The starting design was an 87-residue minibinder modelled against a sulfurtransferase from Actinomycetes.

Target sequence: MVSALPAEPPRRRARFASVDALLADARRQLVRVTPHQAAHRVRAGAVLVDIRPQWQREADGVVPGALHVDRNHLEWRLHPESGASLPQATWDAEWIVLCTEGYTSSLAAAALRSLGLDATDVVGGIHAWRAAGLPVSTLPIADVSGAGETVVP

Starting design: GKSKKEIFEEEKNFAIKALIAVAKAESKRKGSKDLLVEKDALEAYVRFVKEIASDDPNYTLEDAKKDVLKGVKKYAKKNGVKLKIIQ

The predicted pose of the binder on its target:
Amino acid sequence: MVSALPAEPPRRRARFASVDALLADARRQLVRVTPHQAAHRVRAGAVLVDIRPQWQREADGVVPGALHVDRNHLEWRLHPESGASLPQATWDAEWIVLCTEGYTSSLAAAALRSLGLDATDVVGGIHAWRAAGLPVSTLPIADVSGAGETVVP
Amino acid sequence: GKSKKEIFEEEKNFAIKALIAVAKAESKRKGSKDLLVEKDALEAYVRFVKEIASDDPNYTLEDAKKDVLKGVKKYAKKNGVKLKIIQ
């Protein structure tokens, strides 16, 4: 009845058929915001988190007042009980994640929500933010020493 | 200056242009000749337009959706591209 051996192993089982499907699933967990909505919520106490690496921040500029957290550290820096959390990382914090064009930030925000955090992201990232005419500052190279967390003045 | 209605129309038009810019970036990323509008981006900008008009009880979320789509469709027709709403 059963073949002694398969000729070739099957492809690994996948939860999603494509990267687009993975992204769509992440976004089902989110009520994403435009740059203007994000700016409004930040004025009301939400924390804008820029997860871009330094070279992207140098190229596209930074949002004044945004908290910078490296994508690789994000979940630990924002989860209040991780043992590595930032002072801003409280259970009632409202997080708005920013990347270049709004793709990586959606995956990141969904991961944060899976940890019970109040998180979303900015449609279109810093590119949409800039196009909306909202404030953007040049990242001074001398002010970034590789610490990984800064608040742009 | 400007009346509340004029300010609303300008802000609405600006929001529609911003959504179009986001859609053009997605279309470029996908290598598409069509204008690809991601559904959740559309929904975010529709909510934003509704919020701009929050003090008008007669302007509904459905009205905001119709206005945003009308603007995006007008852009697509003017530029000779097909509009597609995608996930």
């Amino acid at each position: 009845m059963v073949s002694a051996l398969p000729a070739e192993p099957p492809r690994r089982r996948a939860r999603f058929a494509s990267v687009d499907a993975l992204l769509a699933d992440a976004r089902r967990q989110l009520v994403r915001v435009t740059p203007h909505q994000a700016a409004h919520r930040v004025r009301a106490g939400a924390v804008l988190v820029d997860i871009r690496p330094q070279w992207q921040r140098e190229a596209d500029g930074v949002v004044p007042g945004a908290l910078h957290v490296d994508r690789n550290h994000l979940e630990w820096r924002l989860h209040p009980e991780s043992g590595a959390s930032l002072p801003q990382a409280t259970w009632d914090a409202e997080w708005i994640v920013l990347c270049t064009e709004g793709y990586t930030s959606s995956l990141a925000a969904a991961a944060l929500r899976s940890l019970g955090l109040d998180a979303t992201d900015v449609v279109g990232g810093i590119h949409a933010w800039r196009a909306a005419g909202l404030p953007v500052s040049t990242l001074p190279i001398a002010d970034v020493s590789g610490a990984g967390e800064t608040v742009v003045p | 200056g400007k009346s509340k209605k004029e300010i609303f129309e300008e802000e609405k038009n600006f929001a529609i242009k911003a959504l179009i810019a986001v859609a053009k970036a997605e279309s470029k990323r996908k290598g598409s000749k069509d204008l690809l509008v991601e559904k959740d981006a559309l929904e975010a900008y529709v909510r934003f337009v509704k919020e701009i008009a929050s003090d008008d009880p007669n302007y509904t979320l459905e009205d905001a959706k119709k206005d945003v789509l009308k603007g995006v469709k007008k852009y697509a027709k003017k530029n000779g591209v097909k509009l597609k709403i995608i996930q």

All structures and outcomes described here were computed, and none was measured in an experiment.

The binder sat on the target mainly through two helices. From helix 1, F14 lay against target H36 and A132, and V22 against target V123. Binder E26 and R29 hydrogen-bonded to target Y103, and binder K30 formed a salt bridge with target D20. Binder E38, on a strand, paired with target R27.

From helix 2, D40 formed salt bridges with target R27 and R32, and Y45 rested on target T34 and V123. Binder R47 reached target V31 and the backbone of R32, binder F48 covered target T34, H36 and Q37, and binder E51 hydrogen-bonded to that same glutamine.

Each mutant was made from, and compared with, the incumbent, meaning the best design up to that point.

## Mutant 1: E38D/D40L

Predicted affinity for the E38D/D40L mutant went down sharply. Binder E38 and D40 had supplied negative charge to the patch formed by target R27 and R32. The mutant could not be placed reliably on the target. Shortening one acid and removing the other probably weakened the charge pairing, although their effects could not be separated.

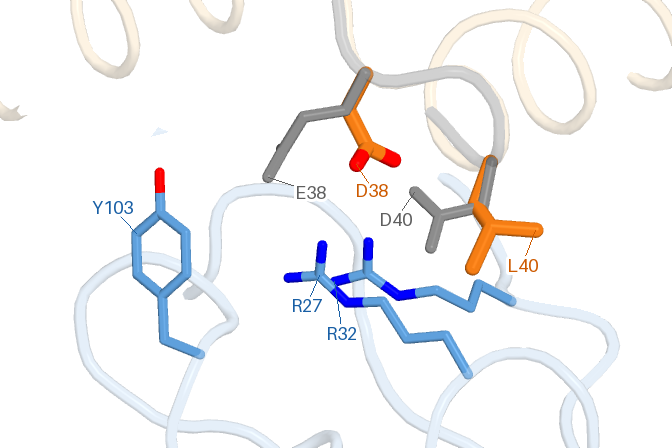
E38D and D40L overlaid on the earlier design's pose, with old side chains in gray, new ones in orange and target R27, R32 and Y103 in blue. The close-ups each come from a single predicted structure, whose polar contacts are dashed; the text follows the consensus of the predictions, so the two can differ.

## Mutant 2: E26M/A41F

E26M/A41F appeared to impair predicted binding severely, and no dependable complex emerged. Methionine lacks the carboxylate through which binder E26 had hydrogen-bonded to target Y103. Binder A41, on helix 2, had only grazed target V123, and there may have been too little room for a phenyl ring. Either change could have been responsible.

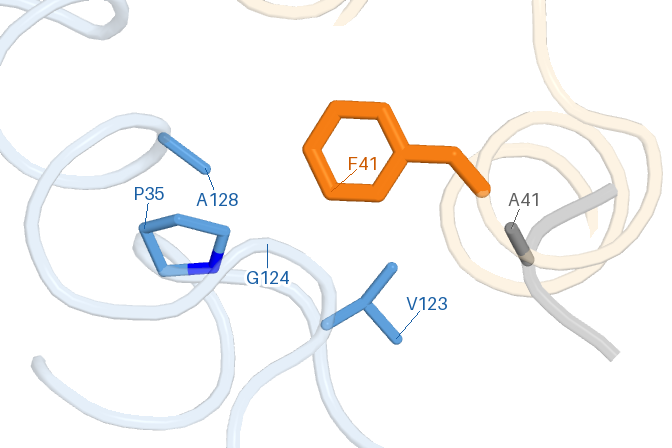
A41F with target P35, V123, G124 and A128.

## Mutant 3: V22T/R29K

After V22T/R29K, the binder was predicted to hold the target far more loosely than the incumbent did. Its position became uncertain. Threonine put a hydroxyl where binder V22 had made a nonpolar contact with target V123, and lysine lacked the flat guanidinium group that may have helped binder R29 lie against target Y103. Both changes looked conservative, yet each altered chemistry used at the interface.

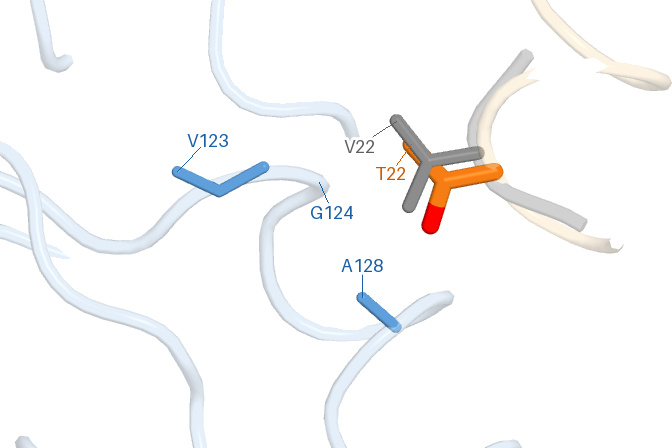
V22T with target V123, G124 and A128.

## Mutant 4: A25L

Predicted affinity for the A25L mutant went down. On binder helix 1, A25 had made only glancing contact with target E101, whereas leucine reached target H127. The added contact did not pay off, and the contacts alone did not show why.

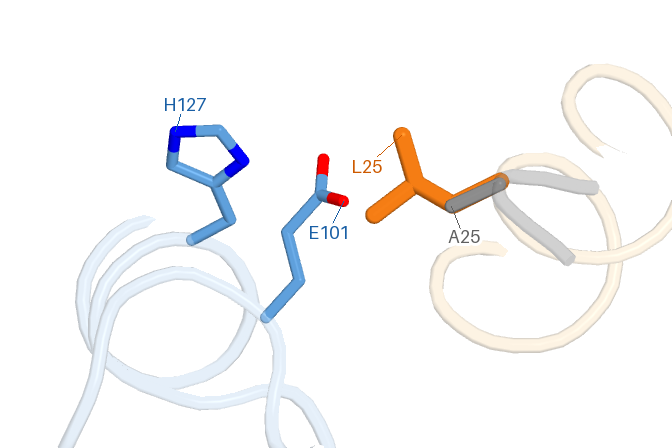
A25L with target E101 and H127.

## Mutant 5: F14I/A25H/Y45N

F14I/A25H/Y45N appeared to impair modelled binding greatly, leaving no well-defined complex. The binder lost the aromatic rings of F14, next to target H36 and A132, and Y45, next to target T34 and V123. It also gained bulk near target E101. Lost ring contacts were a plausible cause, but no single change could be blamed.

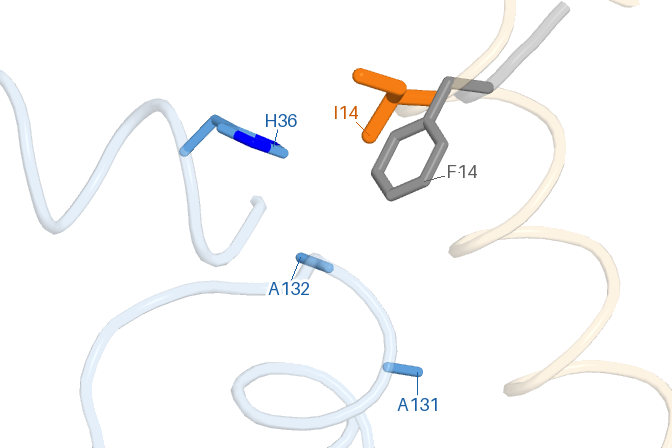
F14I with target H36, A131 and A132.

## Mutant 6: F48H

After F48H, the binder was predicted to hold the target more tightly than the incumbent did. Histidine at this helix 2 position kept the contacts that phenylalanine had made with target T34, H36 and Q37, and added a hydrogen bond to T34. A ring with polar nitrogens probably suited these polar neighbours better than a hydrocarbon ring. F48H was carried forward.

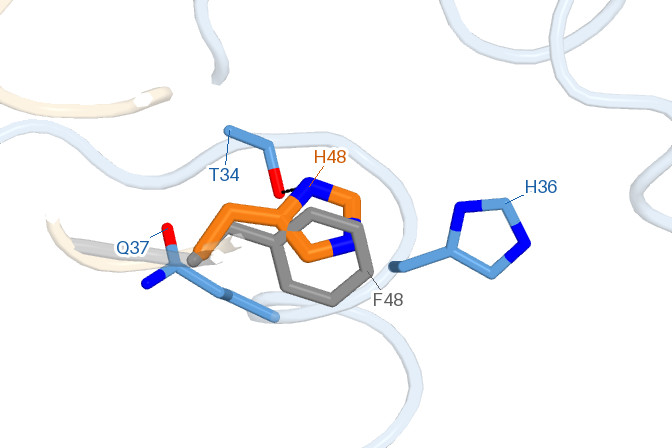
F48H with target T34, H36 and Q37.

## Mutant 7: K30N/R47Y

Predicted affinity for the K30N/R47Y mutant fell steeply. The salt bridge from binder K30 to target D20 dwindled to a faint contact. Tyrosine gave up binder R47's hold on target V31 and the R32 backbone, and only brushed Q37. Binder D40 also sat less snugly against target R27 and R32. New contacts from binder A18 to target A128 and A132, and from binder A25 to target E101, evidently did not compensate.

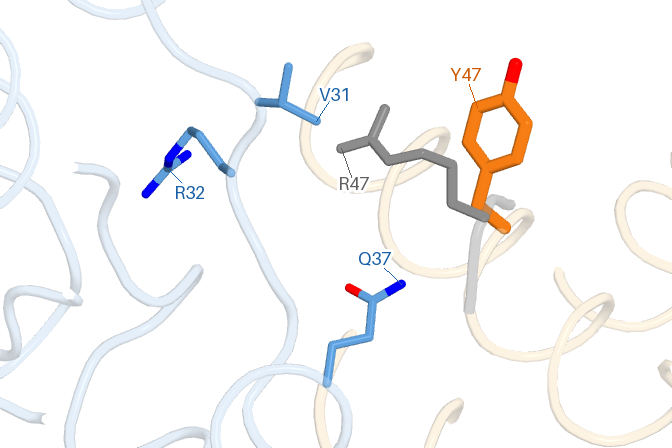
R47Y with target V31, R32 and Q37.

## Mutant 8: V22K/A44I/Y45S

V22K/A44I/Y45S appeared to impair predicted binding badly, and the binder found no settled position. Binder V22 and Y45 had both covered target V123, and they now gave way to a charge and a small polar group. Isoleucine may also have crowded the site where binder A44 had lightly met target R32, T34, Q37 and V123.

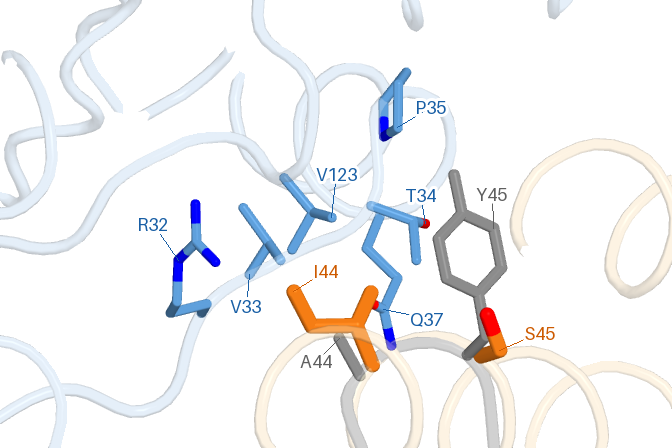
A44I and Y45S overlaid on the earlier design's pose, with target R32, T34, Q37 and V123.

## Mutant 9: E51R

After E51R, the binder was expected to hold the target much more loosely than the incumbent did. Binder E51 had lain against target Q37 and hydrogen-bonded to it, while the mutant gave no trustworthy arrangement. Arginine is longer and donates hydrogen bonds where glutamate accepts them, so it may have been unable to reproduce that interaction.

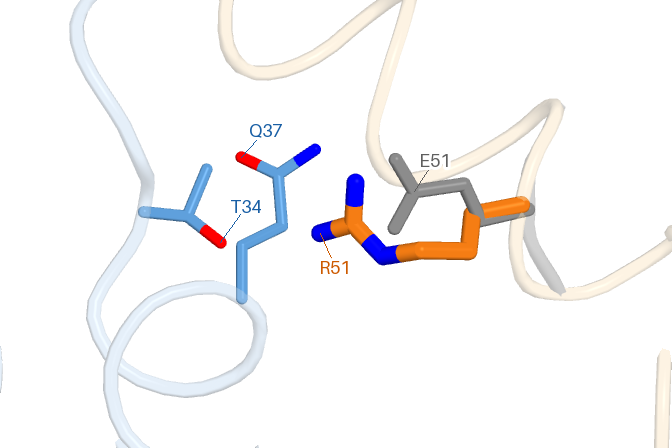
E51R overlaid on the earlier design's pose, with target T34 and Q37.

## Mutant 10: A41S

Predicted affinity for the A41S mutant dropped a long way. Serine grazed target V123 just as alanine had, but neighbouring binder D40 lost its salt bridge to target R27 and its close fit against target R32. The hydroxyl may have been poorly accommodated beside the valine, shifting this part of helix 2.

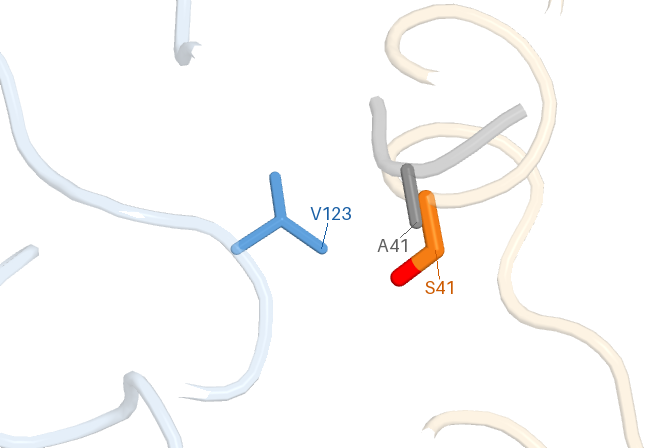
A41S with target V123.

## Mutant 11: A21K/G31K

A21K/G31K appeared to improve predicted binding. Neither binder position had been in steady contact with the target. Afterwards K21, on helix 1, just reached target A131, while K31, in a loop, still had no lasting partner. So small a difference in contacts did not explain the gain, and neither lysine could be credited alone. Both joined F48H in the incumbent.

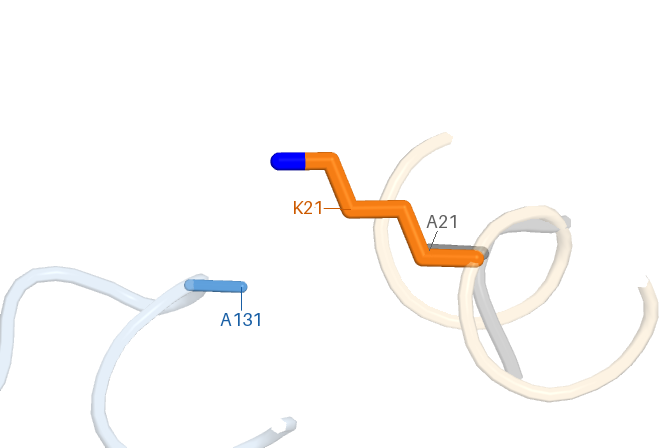
A21K with target A131.

## Mutant 12: D40H/E51D

After D40H/E51D, the modelled binder held the target about as tightly as the incumbent did. Binder H40 lacked the aspartate's salt bridges but lay against target R27, R28 and R32, and binder D51 kept the hydrogen bond to target Q37. Binder E38 gained a salt bridge to target R32 and closer contact with R27, while binder E26 settled against target Y103. These gains may have offset the losses. The changes were not kept.

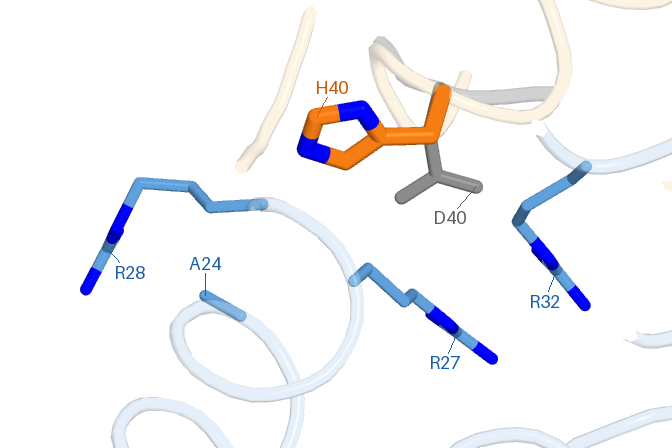
D40H with target A24, R27, R28 and R32.

## Mutant 13: A41F/R47G/E51L

Predicted affinity for the A41F/R47G/E51L mutant went far down, with no reliable placement of the binder. Helix 2 lost the side chains that had hydrogen-bonded to the target's R32 backbone and to Q37, and gained a large ring near target V123. Glycine could also have destabilized the helix itself.

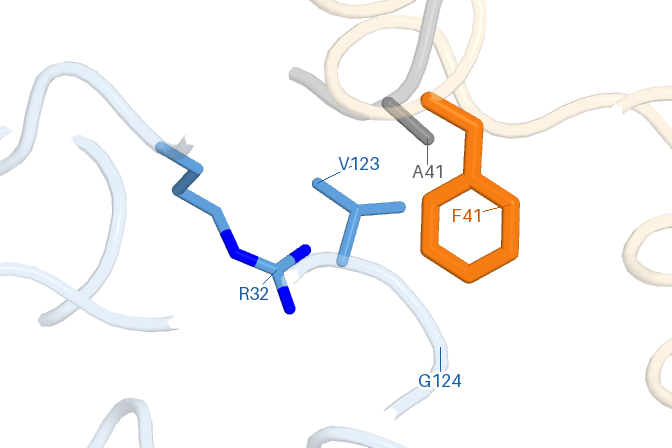
A41F with target R32, V123 and G124.

## Mutant 14: D63K

D63K appeared to have no real effect on predicted binding. This position on binder helix 3 had no persistent contact with the target before or after, which probably explained why reversing its charge mattered so little. The incumbent kept D63.

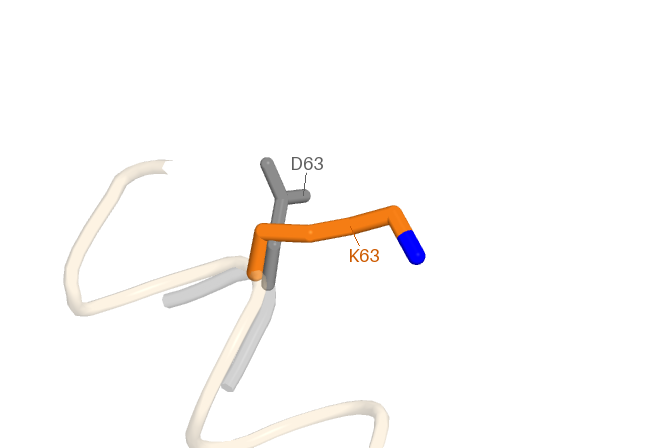
D63K, with no target residue near enough to be drawn.

## Mutant 15: Y45I

After Y45I, the binder was predicted to hold the target far more loosely than the incumbent did. Binder Y45 had spanned target T34 and V123, and without it no convincing complex formed. Because this change came alone, it showed that a hydrophobic side chain was not sufficient here. The reach and flat shape of tyrosine probably mattered.

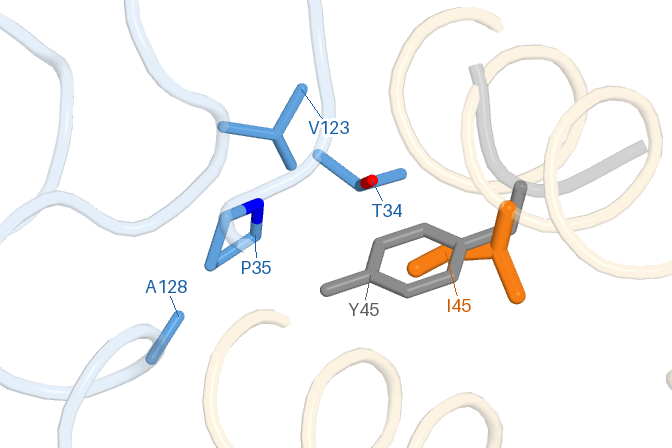
Y45I with target T34, P35, V123 and A128.

## Mutant 16: V22W/R29N/A44S

Predicted affinity for the V22W/R29N/A44S mutant fell heavily, and its position was unresolved. In the incumbent, binder R29 now formed a salt bridge with target D20 while leaning on Y103, a role for which asparagine lacked the charge and probably the length. Tryptophan may have been too large beside target V123, and serine added a hydroxyl close to that same valine.

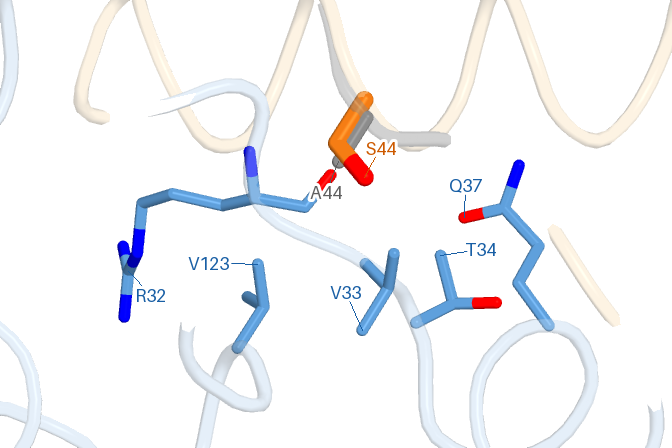
A44S overlaid on the earlier design's pose, with target R32, T34, Q37 and V123.

## Mutant 17: R29V/Y45D/Q87L

R29V/Y45D/Q87L appeared to impair computed binding severely, giving no clear bound arrangement. Valine could not replace binder R29's salt bridge to target D20, and aspartate put a charge where binder Y45 had covered target T34 and V123. The binder's terminal Q87 had only skimmed target A24 and R28. Given Y45I, losing the tyrosine may have been enough.

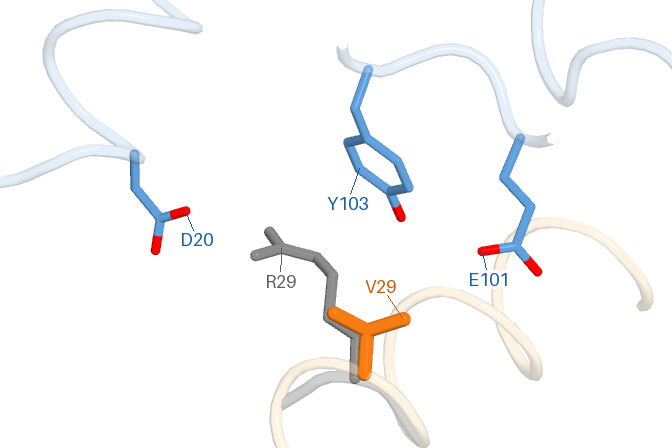
R29V overlaid on the earlier design's pose, with target D20, E101 and Y103.

## Mutant 18: E11D/A18V/K74E

After E11D/A18V/K74E, the binder was predicted to hold the target more tightly than the incumbent did. On helix 1, A18 had lacked a stable contact, but valine nestled against target A128, A131 and A132. Binder V22 also gained contact with target G124. Binder positions 11 and 74 stayed out of the interface. Better coverage of the alanine patch was the likeliest explanation, although A18V was not tested alone. All three changes were kept.

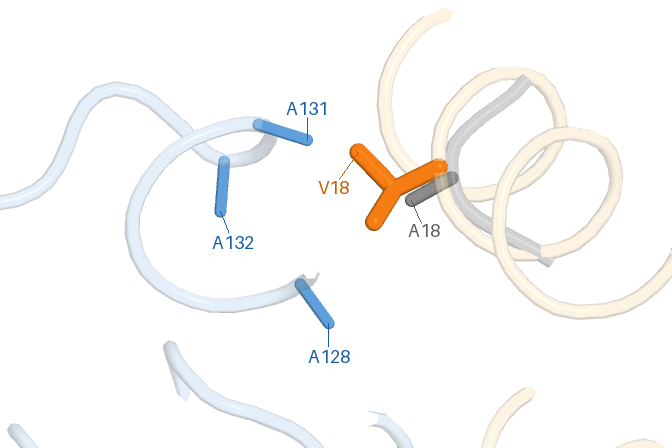
A18V with target A128, A131 and A132.

## Mutant 19: R29Y/Y45S

Predicted affinity for the R29Y/Y45S mutant went down greatly, and the binder could not be positioned with any certainty. Tyrosine removed the charge from binder position 29, which had engaged target D20 and Y103. Serine was probably too small to cover target T34 and V123 as binder Y45 had. The incumbent stayed.

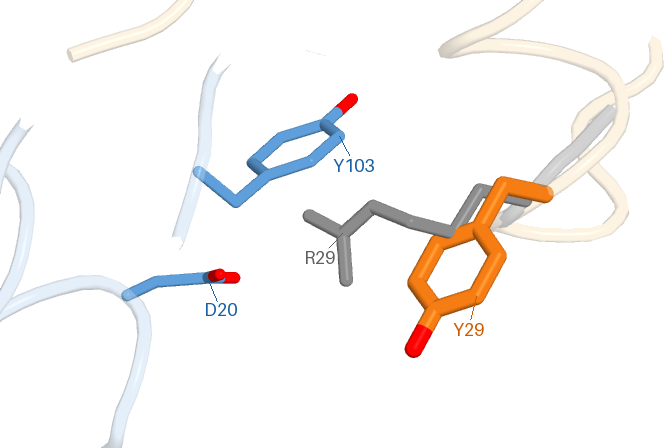
R29Y overlaid on the earlier design's pose, with target D20 and Y103.

## The resulting design

The best design was mutant 18, which carried E11D/A18V/A21K/G31K/F48H/K74E relative to the start. Its predicted binding was far better than that of the starting design, and its interface was modelled with confidence.

Final design: GKSKKEIFEEDKNFAIKVLIKVAKAESKRKKSKDLLVEKDALEAYVRHVKEIASDDPNYTLEDAKKDVLKGVKEYAKKNGVKLKIIQ

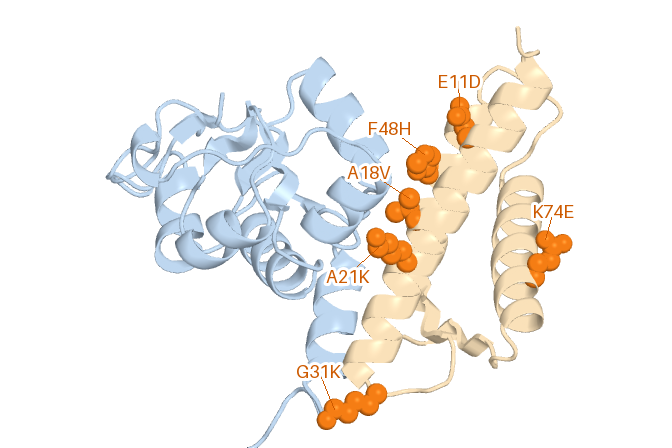
The whole final complex, with the target in pale blue, the binder in pale orange and side chains that differ from the start as orange spheres.

## What this target wants from a binder

The predictions favored closely fitted cover for the target's small nonpolar residues. Binder V18 covered target A128, A131 and A132 with binder F14 alongside, binder V22 met target V123 and G124, and binder Y45 spanned target T34 and V123. The evidence was most direct for Y45, since every mutant lacking it fared far worse, including a single change.

Around this centre, the predictions favored matched polar partners: histidine at binder position 48 for target T34, and an acid at 51 for target Q37. The best design also kept E26, R29 and K30 facing target Y103 and D20, and E38, D40 and R47 facing target R27 and R32. These six were changed only in combinations, and D40 could give way to histidine in a mutant where E38 took up the charge pairing.

The changes to avoid, by these predictions, were replacing binder Y45, putting arginine at 51, and stripping polar contacts without a substitute. Alanine was best left at binder positions 25 and 41, and less certainly at 44, because a residue that made little contact was not necessarily free to grow.